The target is a DUF4936 family protein from Pseudomonadota, possibly a single domain of it.

Target sequence: MVSYYIYYRVRPDLAPSAARATLGALQAALARRTGVRGRLLHRADDAATFMEIYDDVSDADRFEDALRDEVDAHRADELLVPGTSRHMERFVPCA

Starting nanobody, numbered sequentially along the chain: DVQLQASGGGSVQAGGSLRLSCVASQNILDDYIMGWYRQVPGSQRERVALIRDDFTKLAGSVEGRFTISRDNAKNSIYLQMNNLKPEDSAVYYCRAAGRRDYWGQGTQVTVSS

In silico complex, binder last:
């Protein structure tokens, strides 16, 4: 089981609702394809810094393939501060 | 159950063109990310192109030479391949990615120098 923590900063010139709508549509598509429901948060002290959380994913390869496709299909990289990227961290349960 | 049938492969000299077609047995193009992948023996399949609605994306190695398109009335997607290079030789597969993954059987493209 892998949990994913994906963070990035969205361009501050975008309306916050527009970024959330795109990211929400991306997460809805992932849930339809994989059954994995995500969460979307932003930093308490920086509303432009987002965190996507996907907990306890059993089929990591299938999920990561779907995530790559849906990031492309929703143009999620176009939301970001230019020259930056989505940062993904993978966590597993402690033994 | 969805069946995908790919066609249009063949042999062509470098610089030539081919057009691949993929027909779905059901009306699924609006609900699935459709795409083309290719594979040479001994390698993993490589993503060549994706399409959903008006969104398209090409692999960097084929951008400017290949175009992906769709015709919903015919349940079909197409890959127009121009200025073909020997490096483009592979078996080309179409894919429908969504709640399930469906793959076509592939069509061989061979580009000779």
């Amino acid at each position: 089981m892998v949990s994913y923590y994906i963070y990035y900063r969205v361009r501050p010139d975008l309306a916050p609702s527009a970024a959330r709508a795109t990211l929400g549509a991306l997460q809805a598509a992932l849930a339809r394809r994989t059954g994995v429901r995500g969460r979307l948060l932003h930093r308490a002290d920086d509303a432009a810094t987002f965190m996507e959380i996907y907990d306890d994913v059993s089929d990591a390869d299938r999920f990561e393939d779907a995530l790559r496709d849906e990031v492309d299909a929703h143009r999620a990289d176009e939301l970001l501060v230019p020259g930056t990227s989505r940062h993904m961290e993978r966590f597993v349960p402690c033994a | 159950d969805v069946q995908l049938q790919a066609s249009g492969g063949g042999s062509v000299q470098a610089g030539g063109s081919l057009r691949l077609s993929c027909v779905a047995s059901q009306n699924i193009l609006d609900d699935y990310i459709m795409g083309w992948y290719r594979q040479v023996p001994g390698s993993q399949r490589e993503r060549v192109a994706l399409i959903r609605d008006d969104f398209t994306k090409l692999a960097g190695s084929v951008e400017g030479r290949f175009t992906i398109s769709r015709d919903n009335a015919k349940n079909s997607i197409y890959l127009q391949m121009n200025n073909l290079k020997p490096e483009d030789s592979a078996v080309y597969y179409c894919r429908a990615a969504g709640r399930r993954d469906y793959w076509g059987q592939g069509t061989q493209v061979t580009v000779s120098s």

All structures and binding outcomes here are computed predictions, not measurements.

## Round 1: Ala97Pro/Gly98Asp

Both edits fall in the binder's CDR3, where Ala97 grazes target Arg33 and Asp69, and Gly98 grazes target Arg33 and Arg62. With Ala97Pro/Gly98Asp in place, the binder is predicted to bind worse, and the starting design remains the reference. The variant cannot be placed reliably on the target. Proline may constrain the loop awkwardly, but this pair alone cannot separate the two edits.

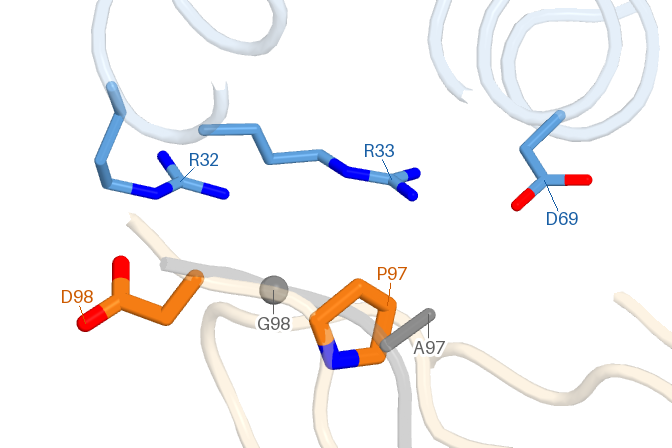
Gly98Asp and Ala97Pro with target Arg32, Arg33 and Asp69; old side chains are gray, new ones orange and target residues blue. Only one of the repeated predictions is pictured each time, with dashes for its possible hydrogen bonds; a bond that most other predictions lack is treated as absent in the text.

## Round 2: Gly98Asp/Arg100Val

Gly98Asp returns, paired with an edit to CDR3 Arg100, which has no stable target contact. Introducing the pair is predicted to raise binding, and this design becomes the reference. Asp98 forms a salt bridge with target Arg32 and backbone hydrogen bonds with Arg33 and Arg62, while Val100 just brushes Arg62. Binder Arg99 gains a hydrogen bond to the target Arg32 backbone, though binder Arg95 loses its bridge to target Asp65. Adding an acid and removing a base probably suits this arginine-rich patch, and proline now looks the likelier liability in round 1.

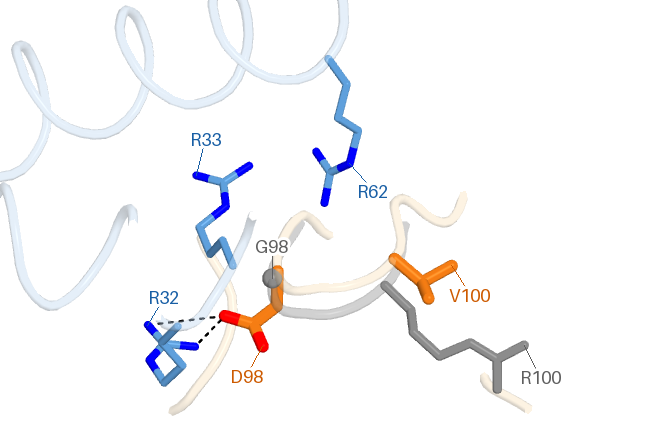
Gly98Asp and Arg100Val with target Arg32, Arg33 and Arg62.

## Round 3: Phe55Lys/Lys57Tyr

In CDR2, Phe55 rests against target Asp72, Ala73 and Arg75, and Lys57 lies along Asp72 and pairs with its charge. Phe55Lys/Lys57Tyr is likely neutral for predicted binding relative to the reference, and is not kept. Lys55 finds no lasting partner, and Tyr57 retains only the packing. New hydrogen bonds, from binder Tyr37 to target Asp69 and from the binder Thr56 backbone to target Arg75, may offset the losses.

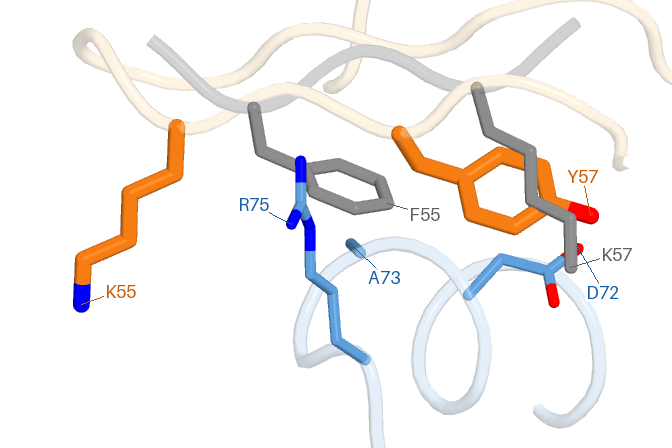
Lys57Tyr and Phe55Lys with target Asp72, Ala73 and Arg75.

## Round 4: Ala97Asn/Val100Glu

Two light CDR3 contacts turn polar: Ala97, beside target Arg33 and Asp69, and Val100, beside target Arg62. With these edits, the binder is expected to bind much worse, and both are dropped. No dependable pose emerges. Asparagine may fit poorly in the alanine's place, though the glutamate could also be responsible.

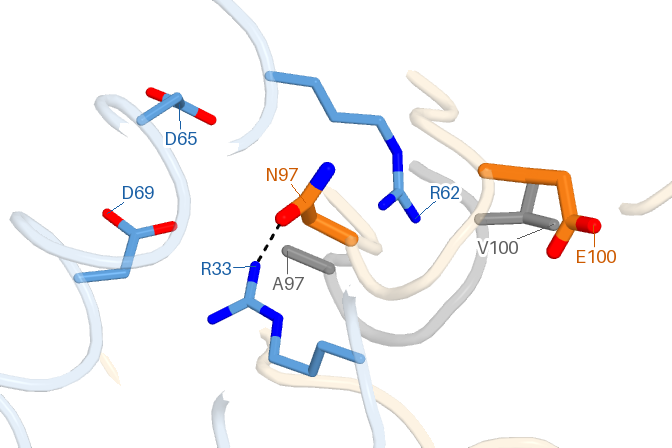
Ala97Asn and Val100Glu with target Arg33, Arg62, Asp65 and Asp69.

## Round 5: Arg95His/Asp98Gln

CDR3 Arg95 bridges to target Asp69 while sitting near the like charge of target Arg33, and Asp98 bridges to target Arg32. Introducing Arg95His/Asp98Gln is expected to lower binding sharply, so the reference stands. The model no longer settles on a complex. Both replacements are largely uncharged, so the loss of two salt bridges at once is a reasonable explanation.

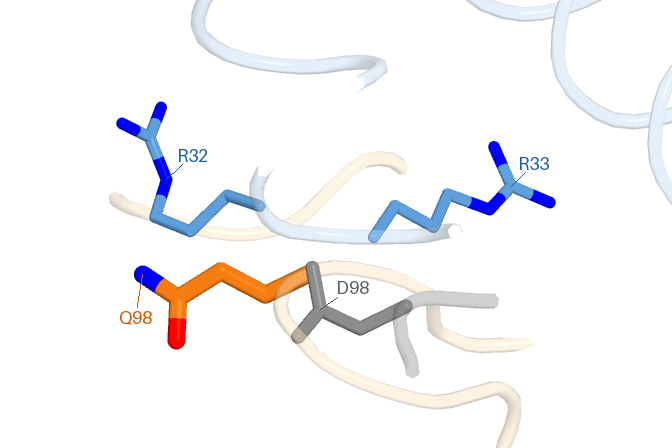
Asp98Gln with target Arg32 and Arg33.

## Round 6: Leu29Asp/Ala97Glu

Leu29 in CDR1 makes no consistent target contact, while Ala97 lightly touches target Arg33 and Asp69. Leu29Asp/Ala97Glu is predicted to be very detrimental to binding, and is discarded. There is no trustworthy pose to inspect. Glu97 would bring bulk and negative charge close to target Asp69, although Asp29 might separately disturb CDR1.

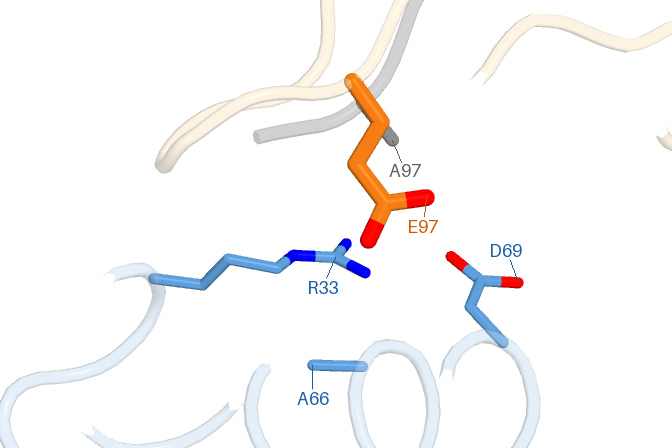
Ala97Glu, laid onto the earlier design's pose, with target Arg33, Ala66 and Asp69.

## Round 7: Ala97Gly/Asp98Gly

These edits remove the Ala97 methyl, near target Arg33 and Asp69, and the Asp98 carboxylate that pairs with target Arg32. With both glycines in place, the binder is modelled as binding far worse, and the reference is unchanged. Its placement becomes uncertain. The starting design docks with Gly98, so extra flexibility from adjacent glycines may be compounding the loss of the acid.

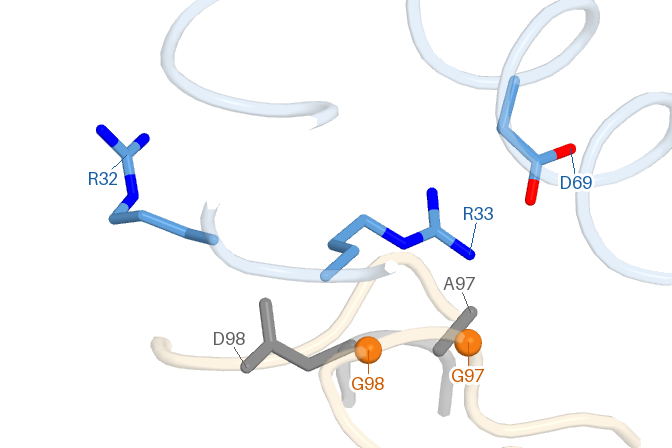
Asp98Gly and Ala97Gly with target Arg32, Arg33 and Asp69.

## Round 8: Asp98Gln

Now Asp98 changes alone, testing the residue that bridges to target Arg32 and makes backbone hydrogen bonds with Arg33 and Arg62. Introducing Asp98Gln is predicted to lower binding greatly, and the aspartate stays. Again no reliable complex forms, so this edit would suffice to explain round 5. A longer, neutral amide apparently cannot replace a short acid among these arginines.

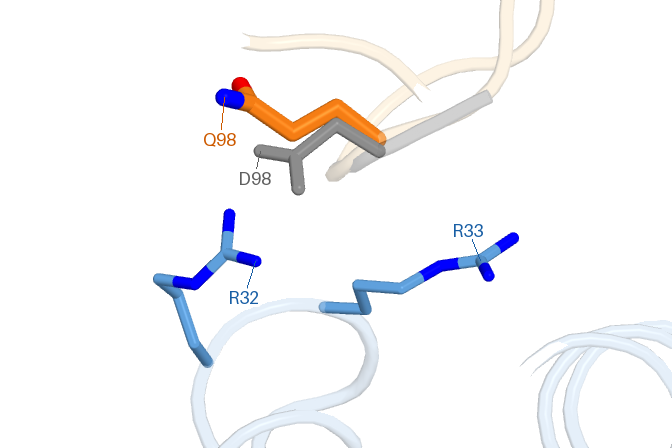
Asp98Gln with target Arg32 and Arg33.

## Round 9: Ile33Phe

In the reference, CDR1 Ile33 packs only against target Asp69. Ile33Phe is expected to be highly beneficial for binding, and gives the new reference. The ring reaches target Arg33, Asp69, Glu70 and Ala73, and binder Leu50 now also leans on Asp69. Two salt bridges disappear, binder Arg52 to target Glu70 and binder Lys57 to target Asp72. Broader packing seems to outweigh them: even a charged helical surface offers methylene groups and an alanine methyl for a ring to cover.

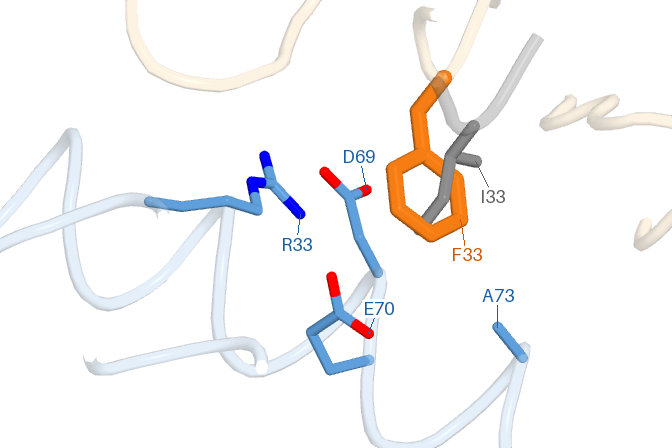
Ile33Phe with target Arg33, Asp69, Glu70 and Ala73.

## Round 10: Phe33Lys/Ala97Glu

Charges replace both Phe33, spread across target Arg33, Asp69, Glu70 and Ala73, and Ala97 at the edge of that patch. With Phe33Lys/Ala97Glu, the binder is predicted to bind much worse, and neither edit is retained. No convincing pose survives. Lysine might complement the nearby acids but lacks the ring's flat surface, and Glu97 is already suspect from round 6.

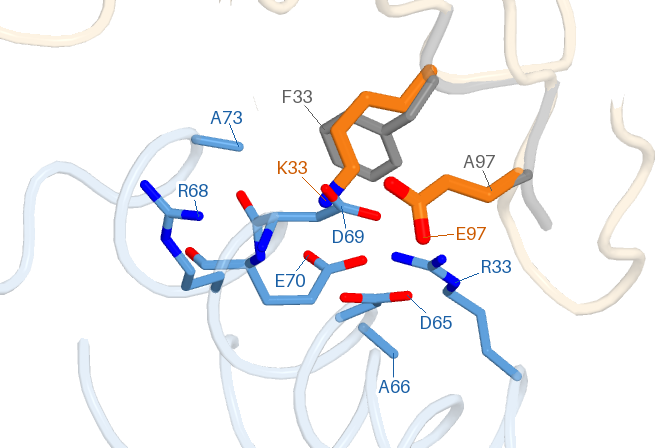
Phe33Lys and Ala97Glu, laid onto the earlier design's pose, with target residues including Arg33, Asp69, Glu70 and Ala73.

## Round 11: Asp30Asn

Asp30 in CDR1 has no persistent contact with the target. Introducing Asp30Asn is expected to leave binding about the same, and the reference keeps Asp30. The asparagine also stays clear of the target, so this charge probably matters little to the interface.

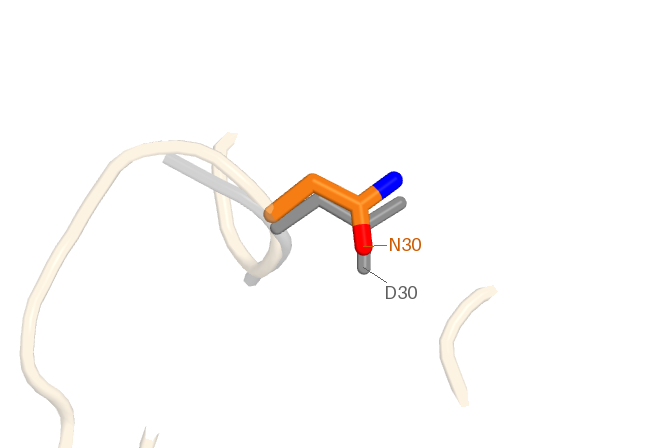
Asp30Asn, with no target residue close enough to draw.

## Round 12: Leu50Ile

Leu50 in CDR2 sits against target Asp69. Leu50Ile is predicted to be detrimental to binding, so leucine remains. Isoleucine only skims target Asp69 and Asp72, and the return of binder Lys57's bridge to Asp72 does not compensate. Moving the branch closer to the backbone presumably spoils the fit, even with size and hydrophobicity unchanged.

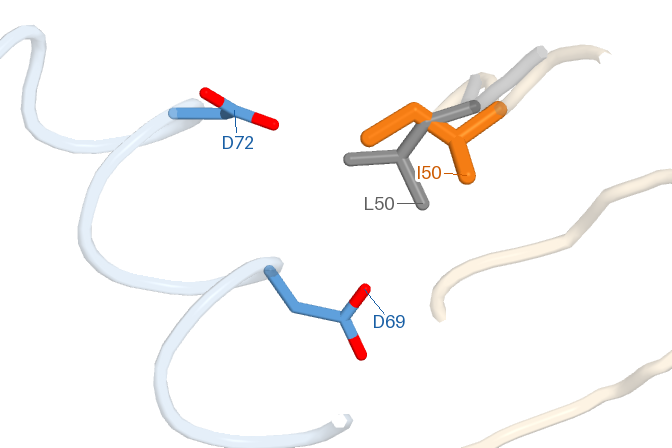
Leu50Ile with target Asp69 and Asp72.

## Round 13: Asp98Tyr

An aromatic ring replaces Asp98, the partner of target Arg32. With Asp98Tyr in place, the binder is expected to bind far worse, and the edit is dropped. Tyr98 preserves the backbone hydrogen bonds to target Arg33 and Arg62 and adds packing on Arg33, but the salt bridge is gone. Together with the glutamine result, this suggests that the position needs the charge.

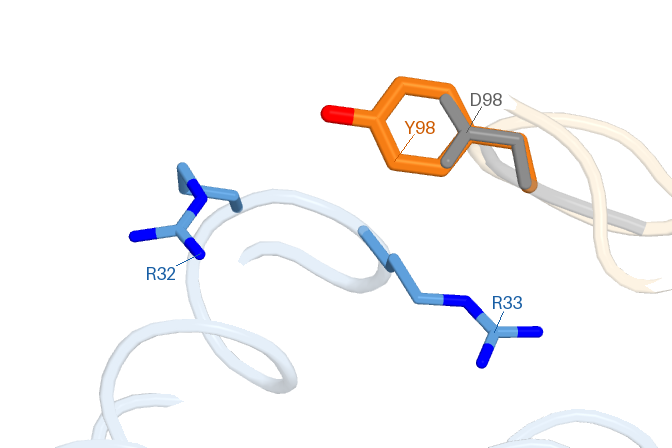
Asp98Tyr with target Arg32 and Arg33.

## Round 14: Arg99Trp

CDR3 Arg99 hydrogen-bonds to the backbone of target Arg32, despite their like charges, and uses its own backbone to bond with target Arg62. Introducing Arg99Trp is predicted to lower binding steeply, so Arg99 stays. The variant has no well-defined pose. A bulky, rigid indole probably cannot reproduce the arginine's reach and hydrogen bonding.

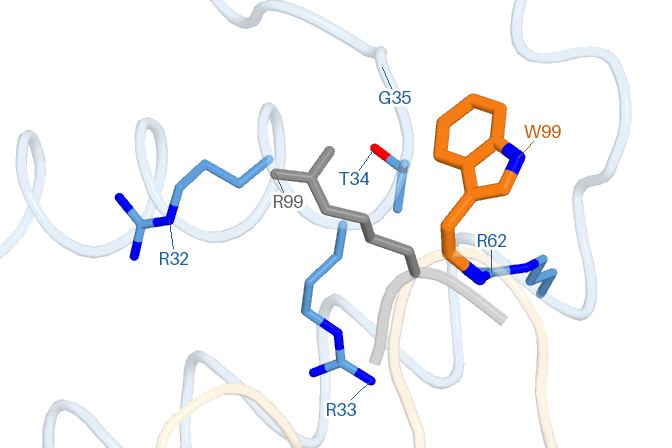
Arg99Trp with target Arg32, Arg33, Thr34, Gly35 and Arg62.

## Round 15: Arg95Phe

Arg95, paired with target Asp69 and close to target Arg33, now changes on its own. Arg95Phe is computed to be very detrimental to binding, and the reference holds. Phe95 makes no sustained contact, binder Phe33 loses target Arg33, and framework Arg47 loses its bridge to target Asp72. Binder Arg52 and Lys57 recover their bridges, but Arg95 appears to anchor the arrangement in a way they cannot.

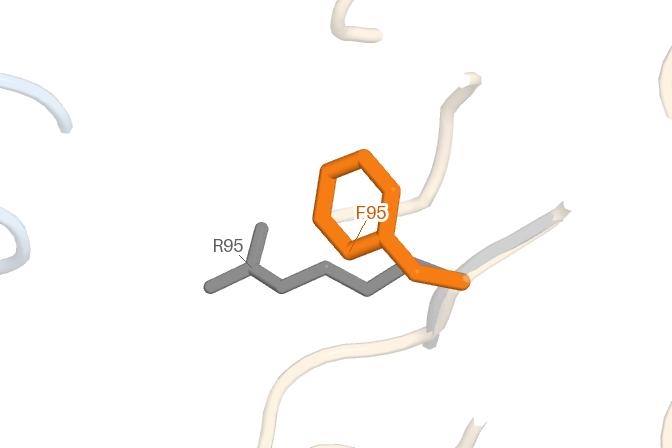
Arg95Phe, with the old binder laid onto the new pose and no target residue close enough to draw.

## Round 16: Phe33Trp/Phe55Tyr

Two binder rings grow: Phe33, over target Arg33, Asp69, Glu70 and Ala73, and Phe55, over target Asp72 and Ala73. With Phe33Trp/Phe55Tyr, the binder is predicted to bind much worse, and both edits are set aside. The complex cannot be modelled with confidence. Position 55 accepted lysine in round 3, which hints that tryptophan overfills position 33, but neither edit is isolated.

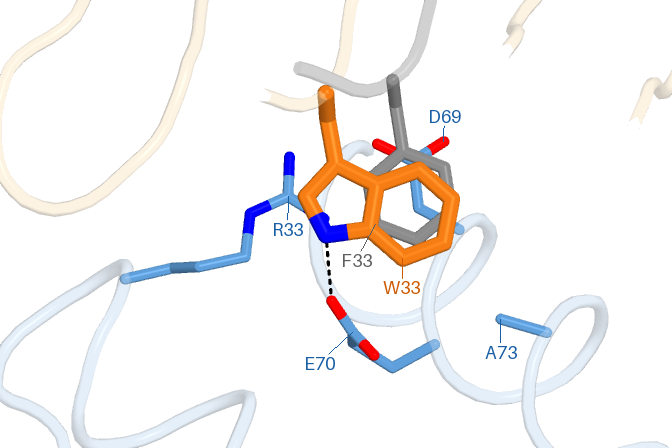
Phe33Trp with target Arg33, Asp69, Glu70 and Ala73.

## Round 17: Asp98Gly/Arg99Lys

Both residues engage target Arg32, Asp98 through its salt bridge and Arg99 through a hydrogen bond to the backbone. Introducing Asp98Gly/Arg99Lys is expected to lower binding markedly, and the reference is retained. The loop's own backbone hydrogen bonds persist, but both links to Arg32 vanish. Binder Arg95 shifts from target Asp69 to Asp65, and binder Phe33 loses target Arg33. The side-chain hold on Arg32 probably keeps this region aligned.

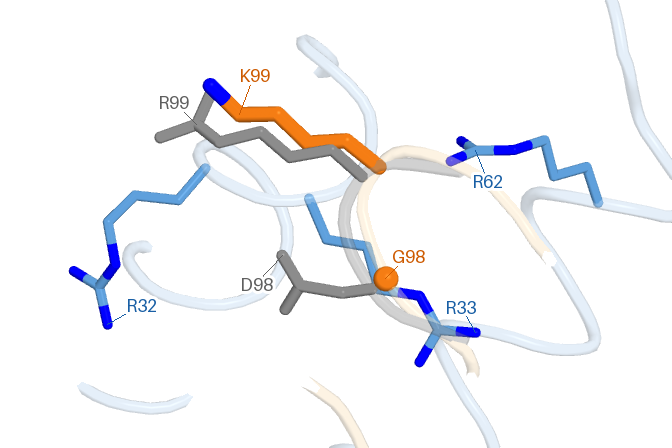
Arg99Lys and Asp98Gly with target Arg32, Arg33 and Arg62.

## Round 18: Phe55Leu/Asp101Arg

Phe55 covers target Asp72 and Ala73. CDR3 Asp101 packs against and bridges to target Arg62, but also lies near the like charge of target Asp65. Phe55Leu/Asp101Arg is predicted to be beneficial for binding, and is carried forward. Leu55 keeps the same packing partners. Arg101 still lies against target Arg62 and now bridges to Asp61 and Asp65, while framework Tyr37 and Arg47 also engage Asp65. Turning that repulsion into attraction is an appealing explanation, though the leucine's share is unknown.

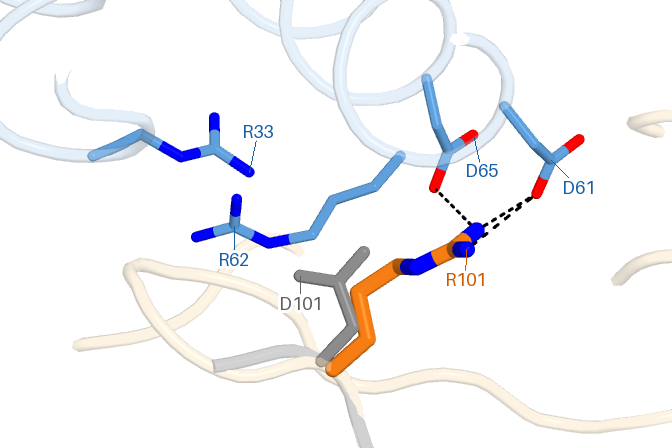
Asp101Arg with target Arg33, Asp61, Arg62 and Asp65.

## The resulting design

The best design overall comes from round 18 and carries Ile33Phe/Phe55Leu/Gly98Asp/Arg100Val/Asp101Arg. It has a confidently modelled interface and is predicted to bind far better than the starting nanobody.

Final sequence: DVQLQASGGGSVQAGGSLRLSCVASQNILDDYFMGWYRQVPGSQRERVALIRDDLTKLAGSVEGRFTISRDNAKNSIYLQMNNLKPEDSAVYYCRAADRVRYWGQGTQVTVSS

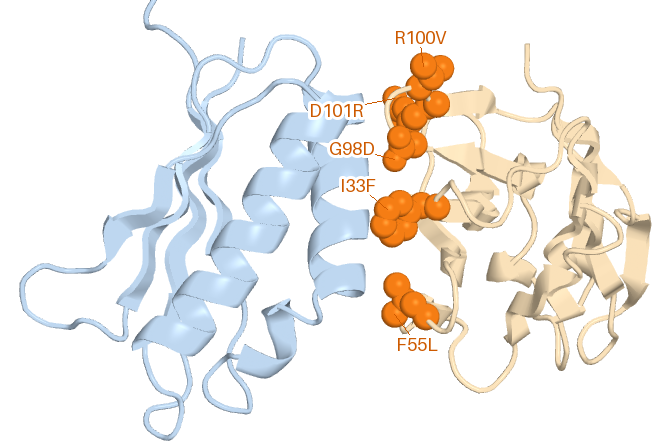
The whole final complex, with the target pale blue, the binder pale orange and side chains that differ from the start as orange spheres.

## What this target wants

The predictions favor charges matched locally to a helical surface with both acidic and basic patches. Target Asp61, Asp65, Asp69 and Asp72 are met by arginines at binder positions 47, 95 and 101, helped by Tyr37. Of these, only Arg95 is tested alone. Target Arg32 favors aspartate at binder position 98, with Arg99 alongside.

Packing matters as well. The models favor phenylalanine at binder position 33, across target Arg33, Asp69, Glu70 and Ala73, and leucine over isoleucine at 50. Position 55 is more permissive, and the bridges from binder Arg52 and Lys57 appear dispensable.

The predictions argue against neutralizing binder positions 95 or 98, or placing tryptophan at 99. Lysine or tryptophan at 33 and every replacement of Ala97 also fare badly, though always alongside a second edit, so keeping Phe33 and Ala97 is the cautious choice.